Q: Which surface of the target does this nanobody cover? The target is a bacterial DUF2442 domain-containing protein.

Target sequence: MLERLKYLPKIIDAKYIGNFTIEVEFDNGERKRINCRKYLKGKIFEELKDEEKFKEFFIDGYTVCWPNGADIAPETLYLEGENH

Starting nanobody: QVQLVESGGGLVQAGGSLRLSCAASGRTDDLNTMGWYRQAPGKQRELVAAIDAAGRTDYGDFVKGRFTISRGNAKNTVYLQMNSLSVEDTAVYYCAASERALTPERLARPSSWDYWGQGTQVTVSS

Computed backbone of the complex, before any changes:
Amino acid sequence: MLERLKYLPKIIDAKYIGNFTIEVEFDNGERKRINCRKYLKGKIFEELKDEEKFKEFFIDGYTVCWPNGADIAPETLYLEGENH
Amino acid sequence: QVQLVESGGGLVQAGGSLRLSCAASGRTDDLNTMGWYRQAPGKQRELVAAIDAAGRTDYGDFVKGRFTISRGNAKNTVYLQMNSLSVEDTAVYYCAASERALTPERLARPSSWDYWGQGTQVTVSS
Repeated sequence: MLERLKYLPKIIDAKYIGNFTIEVEFDNGERKRINCRKYLKGKIFEELKDEEKFKEFFIDGYTVCWPNGADIAPETLYLEGENH
Repeated sequence: QVQLVESGGGLVQAGGSLRLSCAASGRTDDLNTMGWYRQAPGKQRELVAAIDAAGRTDYGDFVKGRFTISRGNAKNTVYLQMNSLSVEDTAVYYCAASERALTPERLARPSSWDYWGQGTQVTVSS
């Protein structure tokens, strides 16, 4: 069961830092780094195993998205990210 | 380290067009977003246009469809096509780049951008 969060995460910027790892800033000011390799499973994520495709992410207004329609929930990035 | 060099500025009559170019060199693999700002005398620097690694674009409200940002195939070069120019478009135009994917609100903040060019003057005469 996912823990109930007091904070509803929203991402306001994201930077590629190598090795399928991104650094994100949340609108509460926290910065976290997430190795995204474990999320690259299933059909929609298969093409993102190509680093150049992975680096084409954008922010859709609340989380990290890719042009092919893939995204990762902001709660996942928040709960599993490492503080920086 | 990234260097940005603008070109294409100059003098143009009102109603005319100019095309600005910005070439990025150095460690460009980490860039996500590139864009254009402008600063007229006595005014604050303001966002003109931005384009990200996914090809999504954003424009300042004053552009009103007159300008178009685009990116070269290698993604190290951005262009600004400026049409229907007026005297109010007279300014120094700056290329900017960021290693971050940014929300529209952050694009309008000069502090969000990691690298800046030296600027190119655009002067529109009547």

A: It covers a strand running from target I12 to K15, with the charged E23, E25 and R31 alongside, and a mostly loop segment from K55 to I59 that includes F57 and F58. CDR3 lies along the strand and reaches the loop, while CDR1 and CDR2 meet the K55 to I59 segment. Numbering is sequential along each chain and follows no antibody scheme. Every structure and effect described here comes from prediction, not measurement.

Q: What happens in the first round, with A101I in CDR3?

A: The modelled interface deteriorates sharply. Binder A101 makes a backbone-to-backbone hydrogen bond with target A14 and rests its methyl group against target F57 and I59. With isoleucine, the nanobody cannot be placed reliably, perhaps because the branched side chain needs more room than this spot offers.

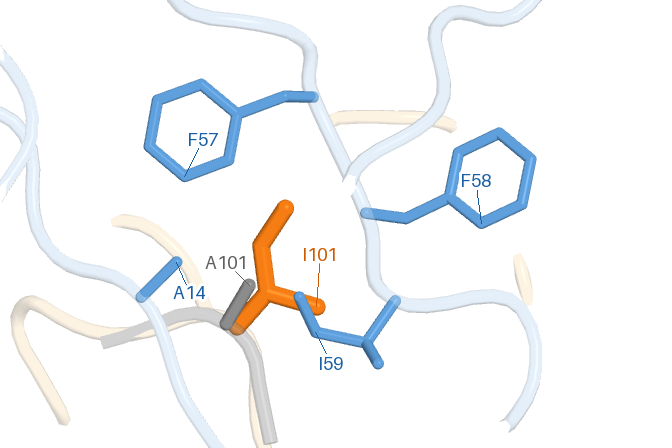
A101I overlaid on the earlier pose near target A14, F57, F58 and I59, with the old side chain gray, the new one orange and target residues blue. Dashes in these pictures mark polar contacts in a single prediction; some don't hold up in repeat predictions, and the text doesn't count them.

Q: What about A54Y in CDR2?

A: It is predicted to weaken binding. The alanine lies against target F58, and the tyrosine variant has no dependable placement. An aromatic neighbour can suit phenylalanine, but a ring may be too bulky here.

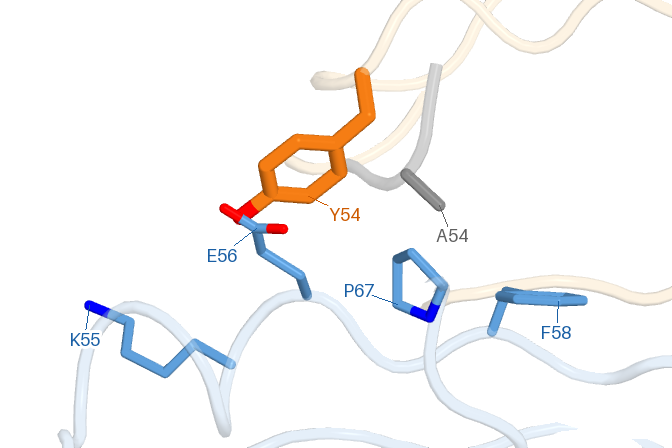
A54Y with target K55, E56, F58 and P67.

Q: How does R56Y+R100F fare, across CDR2 and CDR3?

A: The modelled interface deteriorates greatly. Binder R56 leans on target F58 and hydrogen bonds to the I59 backbone, while binder R100 forms salt bridges with target D13 and E23. The variant's position is uncertain. Phenylalanine cannot replace those charge pairs, a plausible cause, though neither substitution is tested alone.

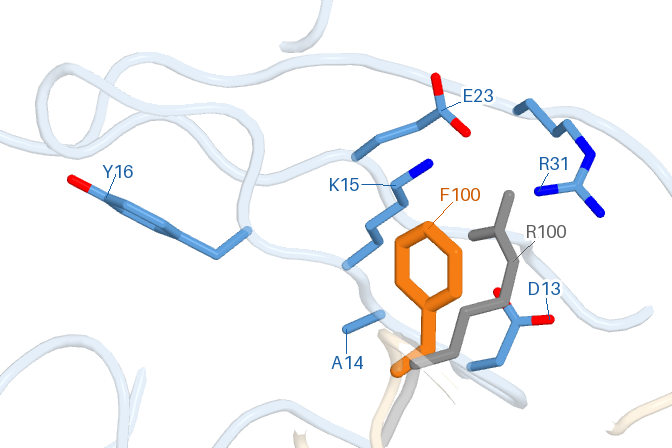
R100F overlaid on the earlier pose, with target D13, K15, E23 and R31.

Q: And N32L+D52E, in CDR1 and CDR2?

A: Predicted binding weakens severely. Binder N32 hydrogen bonds to the backbone of target F57, whereas binder D52 only grazes F58. No reliable arrangement emerges for the variant. Leucine's lack of a polar group may matter, but the longer glutamate could also contribute.

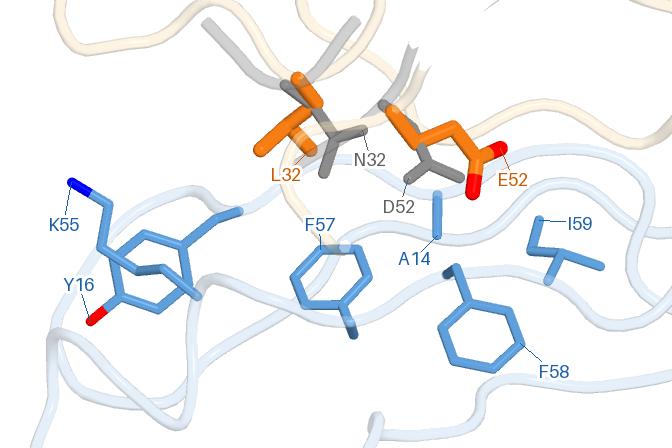
N32L+D52E near target K55, F57, F58 and I59.

Q: What does T103P do in CDR3?

A: It brings a large deterioration in the modelled interface. The threonine sits against target I12, and the proline variant finds no settled position. Proline restricts the backbone and has no amide hydrogen, which may suit it poorly to lying beside a strand.

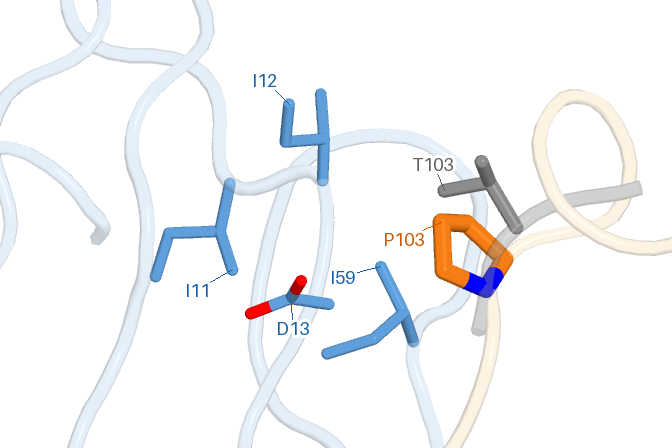
T103P overlaid on the earlier pose, with target I11, I12, D13 and I59.

Q: What comes of A101G?

A: It is predicted to weaken binding greatly, and the complex becomes uncertain. Glycine could in principle keep the backbone bond to target A14, but it lacks the methyl group that meets F57 and I59. Lost packing, added flexibility or both may be responsible.

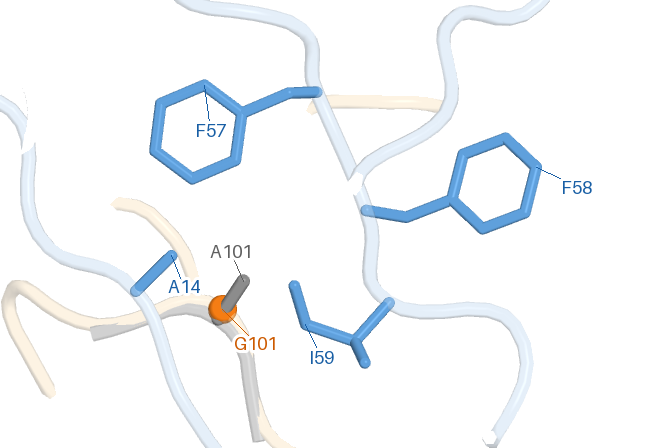
A101G with target A14, F57, F58 and I59.

Q: How about E99D, also in CDR3?

A: The modelled interface is essentially unchanged. The shorter aspartate still touches target K15 but loses the glutamate's salt bridge to it, while binder R100 gains contact with target A14. That bridge therefore seems dispensable. The starting design remains the running best.

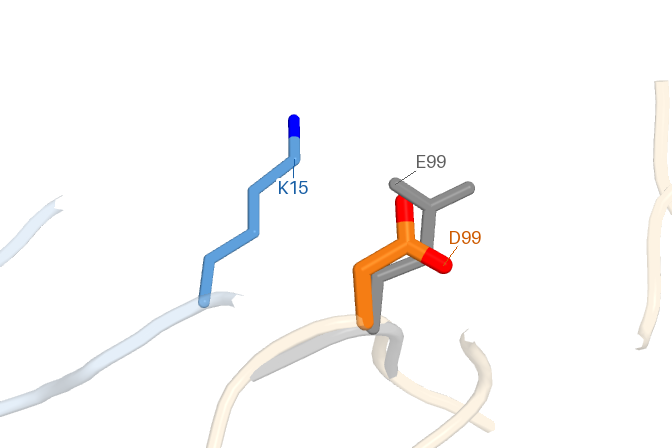
E99D beside target K15.

Q: What is the effect of D30N in CDR1?

A: The modelled interface improves, and this variant becomes the running best. The aspartate only brushes target K55, whereas the asparagine hydrogen bonds to it. A neutral amide can both donate and accept hydrogen bonds, which may fit this spot better than a negative charge.

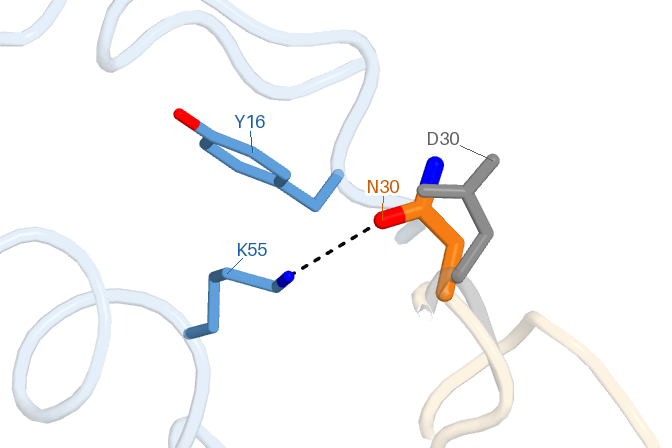
D30N with target Y16 and K55.

Q: With N30 in place, what does D29S+N32H do in the same loop?

A: Predicted binding holds about level, so neither substitution is carried forward. Binder S29 keeps the backbone hydrogen bond that D29 makes to target K55. Binder H32 preserves the bond to the target F57 backbone and also nestles against that residue. Elsewhere, binder R100 is no longer close to the like charge of target K15, and binder A101 loses a contact with target F58, so small gains and losses may cancel.

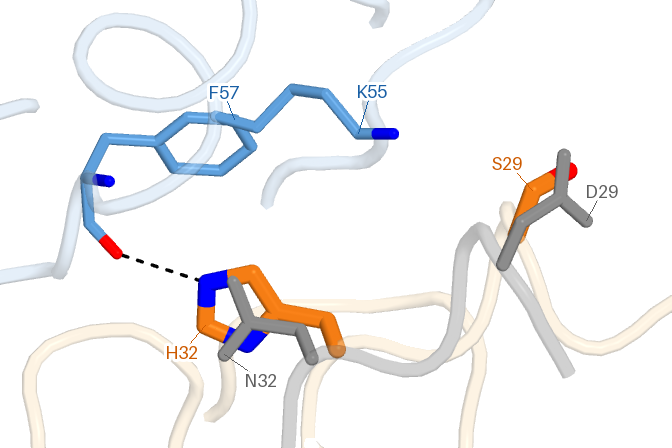
D29S+N32H with target K55 and F57.

Q: And R106W in CDR3?

A: The modelled interface deteriorates markedly. In the running best, R106 lies against target I12 and forms a salt bridge with D13. The tryptophan variant has no trustworthy placement, suggesting that hydrophobic bulk cannot stand in for a flexible chain with a positive tip.

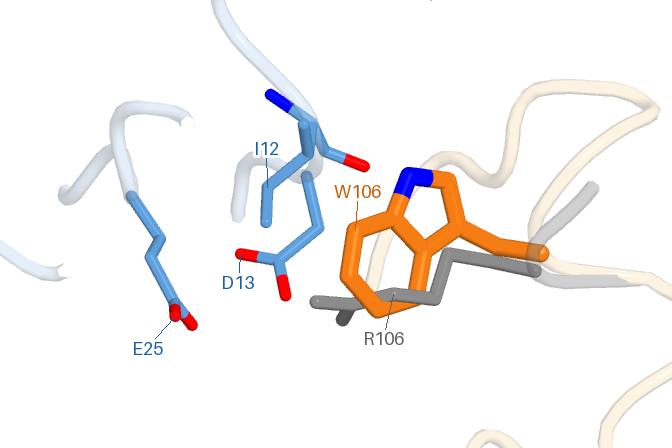
R106W overlaid on the earlier pose, with target I12, D13 and E25.

Q: What does A101L give?

A: A large predicted weakening of binding. Binder A101 now fits against target F57, F58 and I59 while bonding to the A14 backbone, and leucine leaves the complex unresolved. As with isoleucine, extra volume probably keeps the backbones apart.

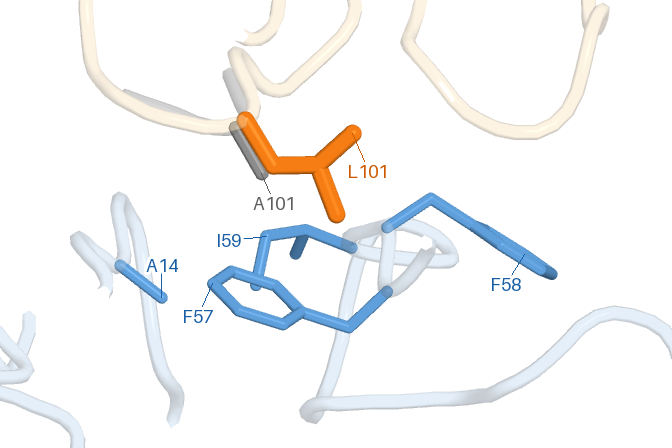
A101L overlaid on the earlier pose, with target A14, F57, F58 and I59.

Q: How does A101G behave on the current running best?

A: Again the modelled interface deteriorates steeply. The methyl group facing target F57, F58 and I59 is gone, and no firm placement remains. With both larger and smaller residues faring poorly, the site appears closely matched to alanine.

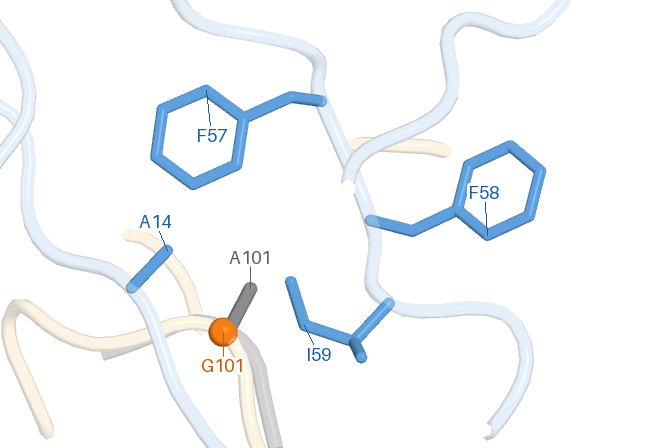
A101G in the N30 design, with target A14, F57, F58 and I59.

Q: What about A53H+L102F, in CDR2 and CDR3?

A: The pair is predicted to weaken binding substantially. Binder A53 rests on target E56, and binder L102 skims target I12, D13 and I59. The variant's contacts cannot be read with confidence. Either ring might crowd the interface, and this round cannot separate them.

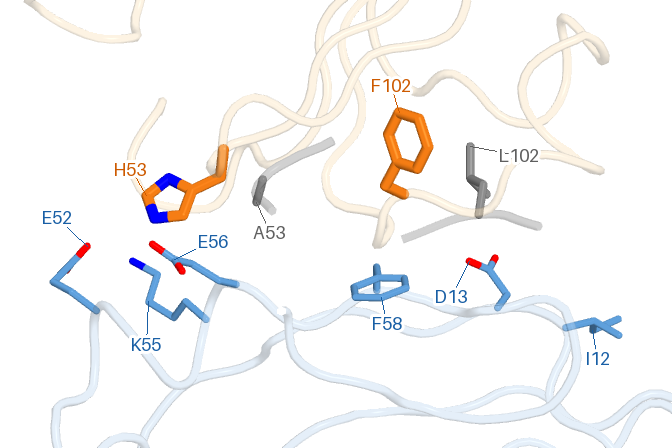
A53H+L102F near target I12, D13, K55, E56 and F58.

Q: What follows from L31I+S111A, in CDR1 and CDR3?

A: Together they are predicted to strengthen binding, and both join the running best. Neither position holds a steady contact with the target before or after, so contacts do not explain the gain. An effect on loop shape is possible, but neither substitution can be credited alone.

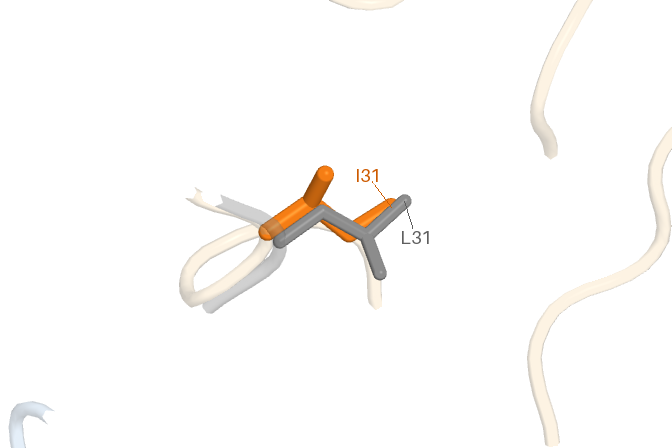
L31I, with no target residue close enough to be drawn.

Q: How does R100V fare?

A: The modelled interface deteriorates heavily. Binder R100 stretches over target D13 and K15 and pairs with the acidic D13 and E23, despite the positive K15 and R31 nearby. With valine, the nanobody has no secure position. The arginine's reach and salt bridges apparently outweigh any repulsion.

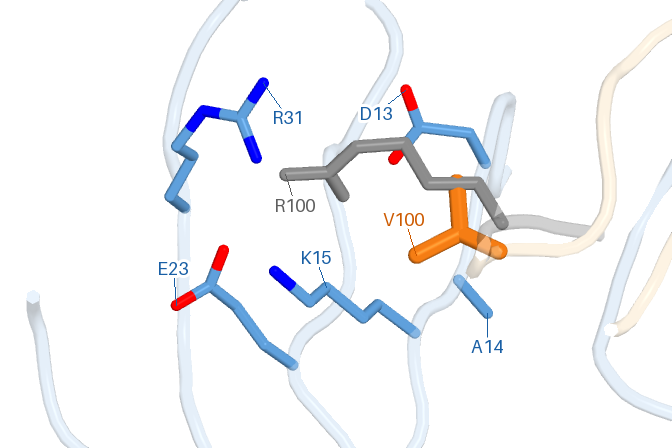
R100V overlaid on the earlier pose, with target D13, A14, K15, E23 and R31.

Q: And N30R+R100Y?

A: Predicted binding weakens. Binder R30 gives up the hydrogen bond to target K55 and merely grazes I17. Binder Y100 covers target D13, A14 and K15 and hydrogen bonds to R31, but the salt bridges are gone. Binder A53 also loses contact with target E56, as does binder A101 with target I59. Either substitution, or both, could account for the decline.

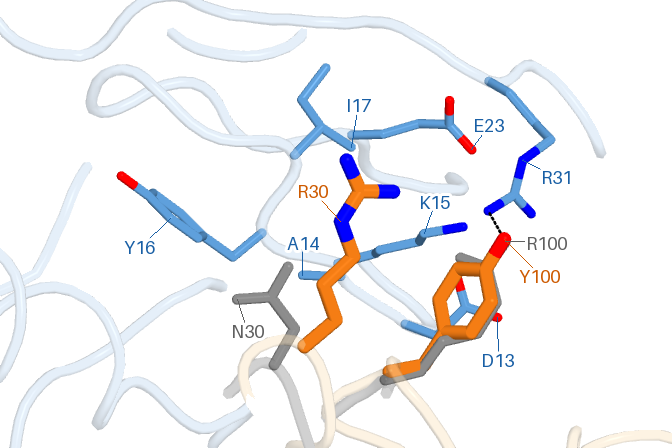
N30R+R100Y with target D13, A14, K15, I17, E23 and R31.

Q: What happens with N30D+A53G?

A: The modelled interface deteriorates by a wide margin. Binder D30 trades the hydrogen bond to target K55 for a salt bridge, and binder G53 scarcely reaches target E56, where alanine makes close contact. The earlier D30N round suggests that the reversal costs something, and the missing methyl group may add to it. A new salt bridge does not guarantee a better interface.

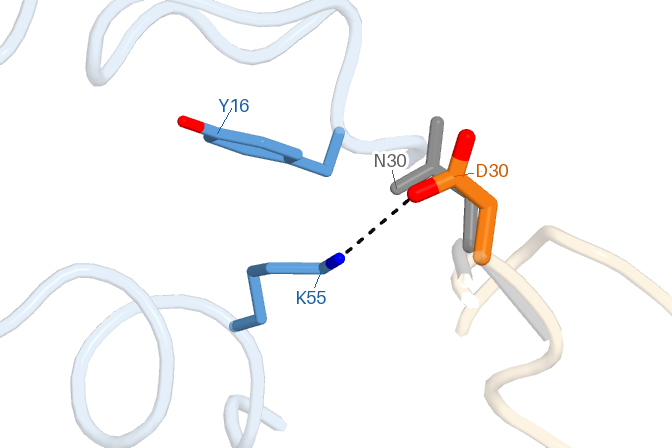
N30D with target Y16 and K55.

Q: What does N32D do?

A: It is predicted to weaken binding drastically, leaving the nanobody without a clear placement. The asparagine hydrogen bonds to the target F57 backbone, as histidine also can. Aspartate, like leucine, has no side-chain donor, so the position may need one, and the added charge could also be unwelcome.

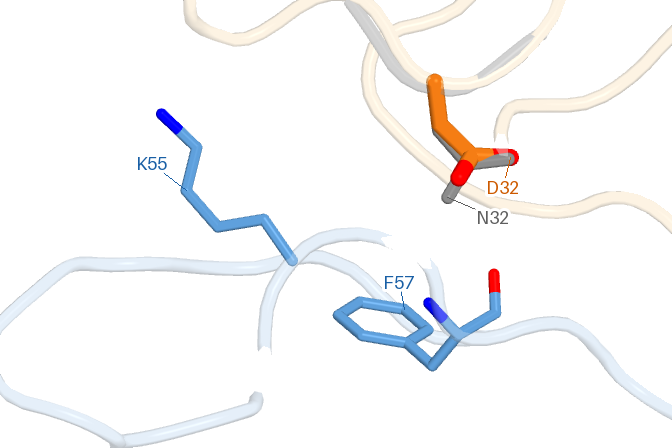
N32D overlaid on the earlier pose, with target K55 and F57.

Q: How about A108R in CDR3?

A: The modelled interface improves, and the substitution enters the running best. Neither alanine nor arginine contacts the target consistently, so the contacts leave this result unexplained.

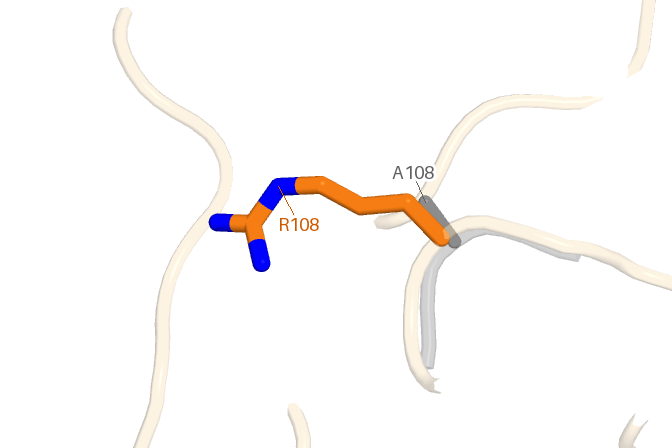
A108R, with no target residue near enough to be shown.

Q: Which design is best overall?

A: The one carrying D30N+L31I+A108R+S111A. Its modelled interface improves greatly on the start, although confidence in that interface is only moderate. Among its contacts, binder T103 now makes a backbone-to-backbone hydrogen bond with target I12, binder L102 rests on target D13, and binder A54 reaches target P67.

Final sequence: QVQLVESGGGLVQAGGSLRLSCAASGRTDNINTMGWYRQAPGKQRELVAAIDAAGRTDYGDFVKGRFTISRGNAKNTVYLQMNSLSVEDTAVYYCAASERALTPERLRRPASWDYWGQGTQVTVSS

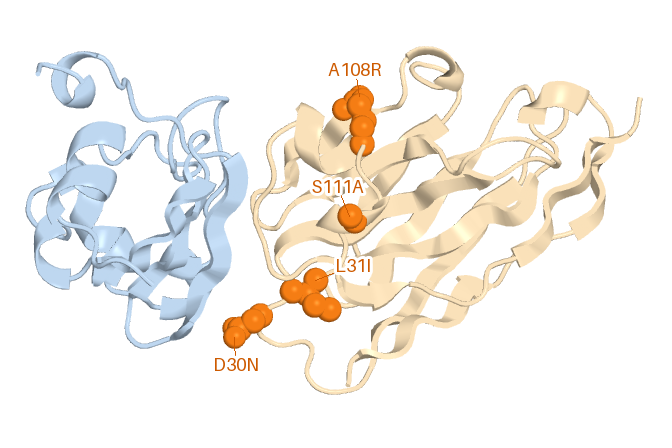
The whole final complex, with the target pale blue, the binder pale orange and side chains that differ from the start as orange spheres.

Q: What does this target want from a binder?

A: The predictions favor a CDR3 that lies close along the target strand. Binder position 101 prefers alanine, fitted against target F57, F58 and I59. Arginines at 100 and 106 meet the acidic target D13, E23 and E25, and threonine at 103 sits beside target I12. The salt bridge from binder E99 appears optional.

Along target K55 to I59, they favor asparagine at binder 30, a hydrogen bond donor at 32, and alanines at 53 and 54, though the evidence for 53 comes only from paired substitutions. Away from direct contact, they favor R108 and the I31 and A111 pair, for reasons that remain unclear.

They argue against glycine or larger aliphatic residues at 101, hydrophobic replacements for R100 or R106, proline at 103, a bulky ring at 54, and aspartate at 30 or 32.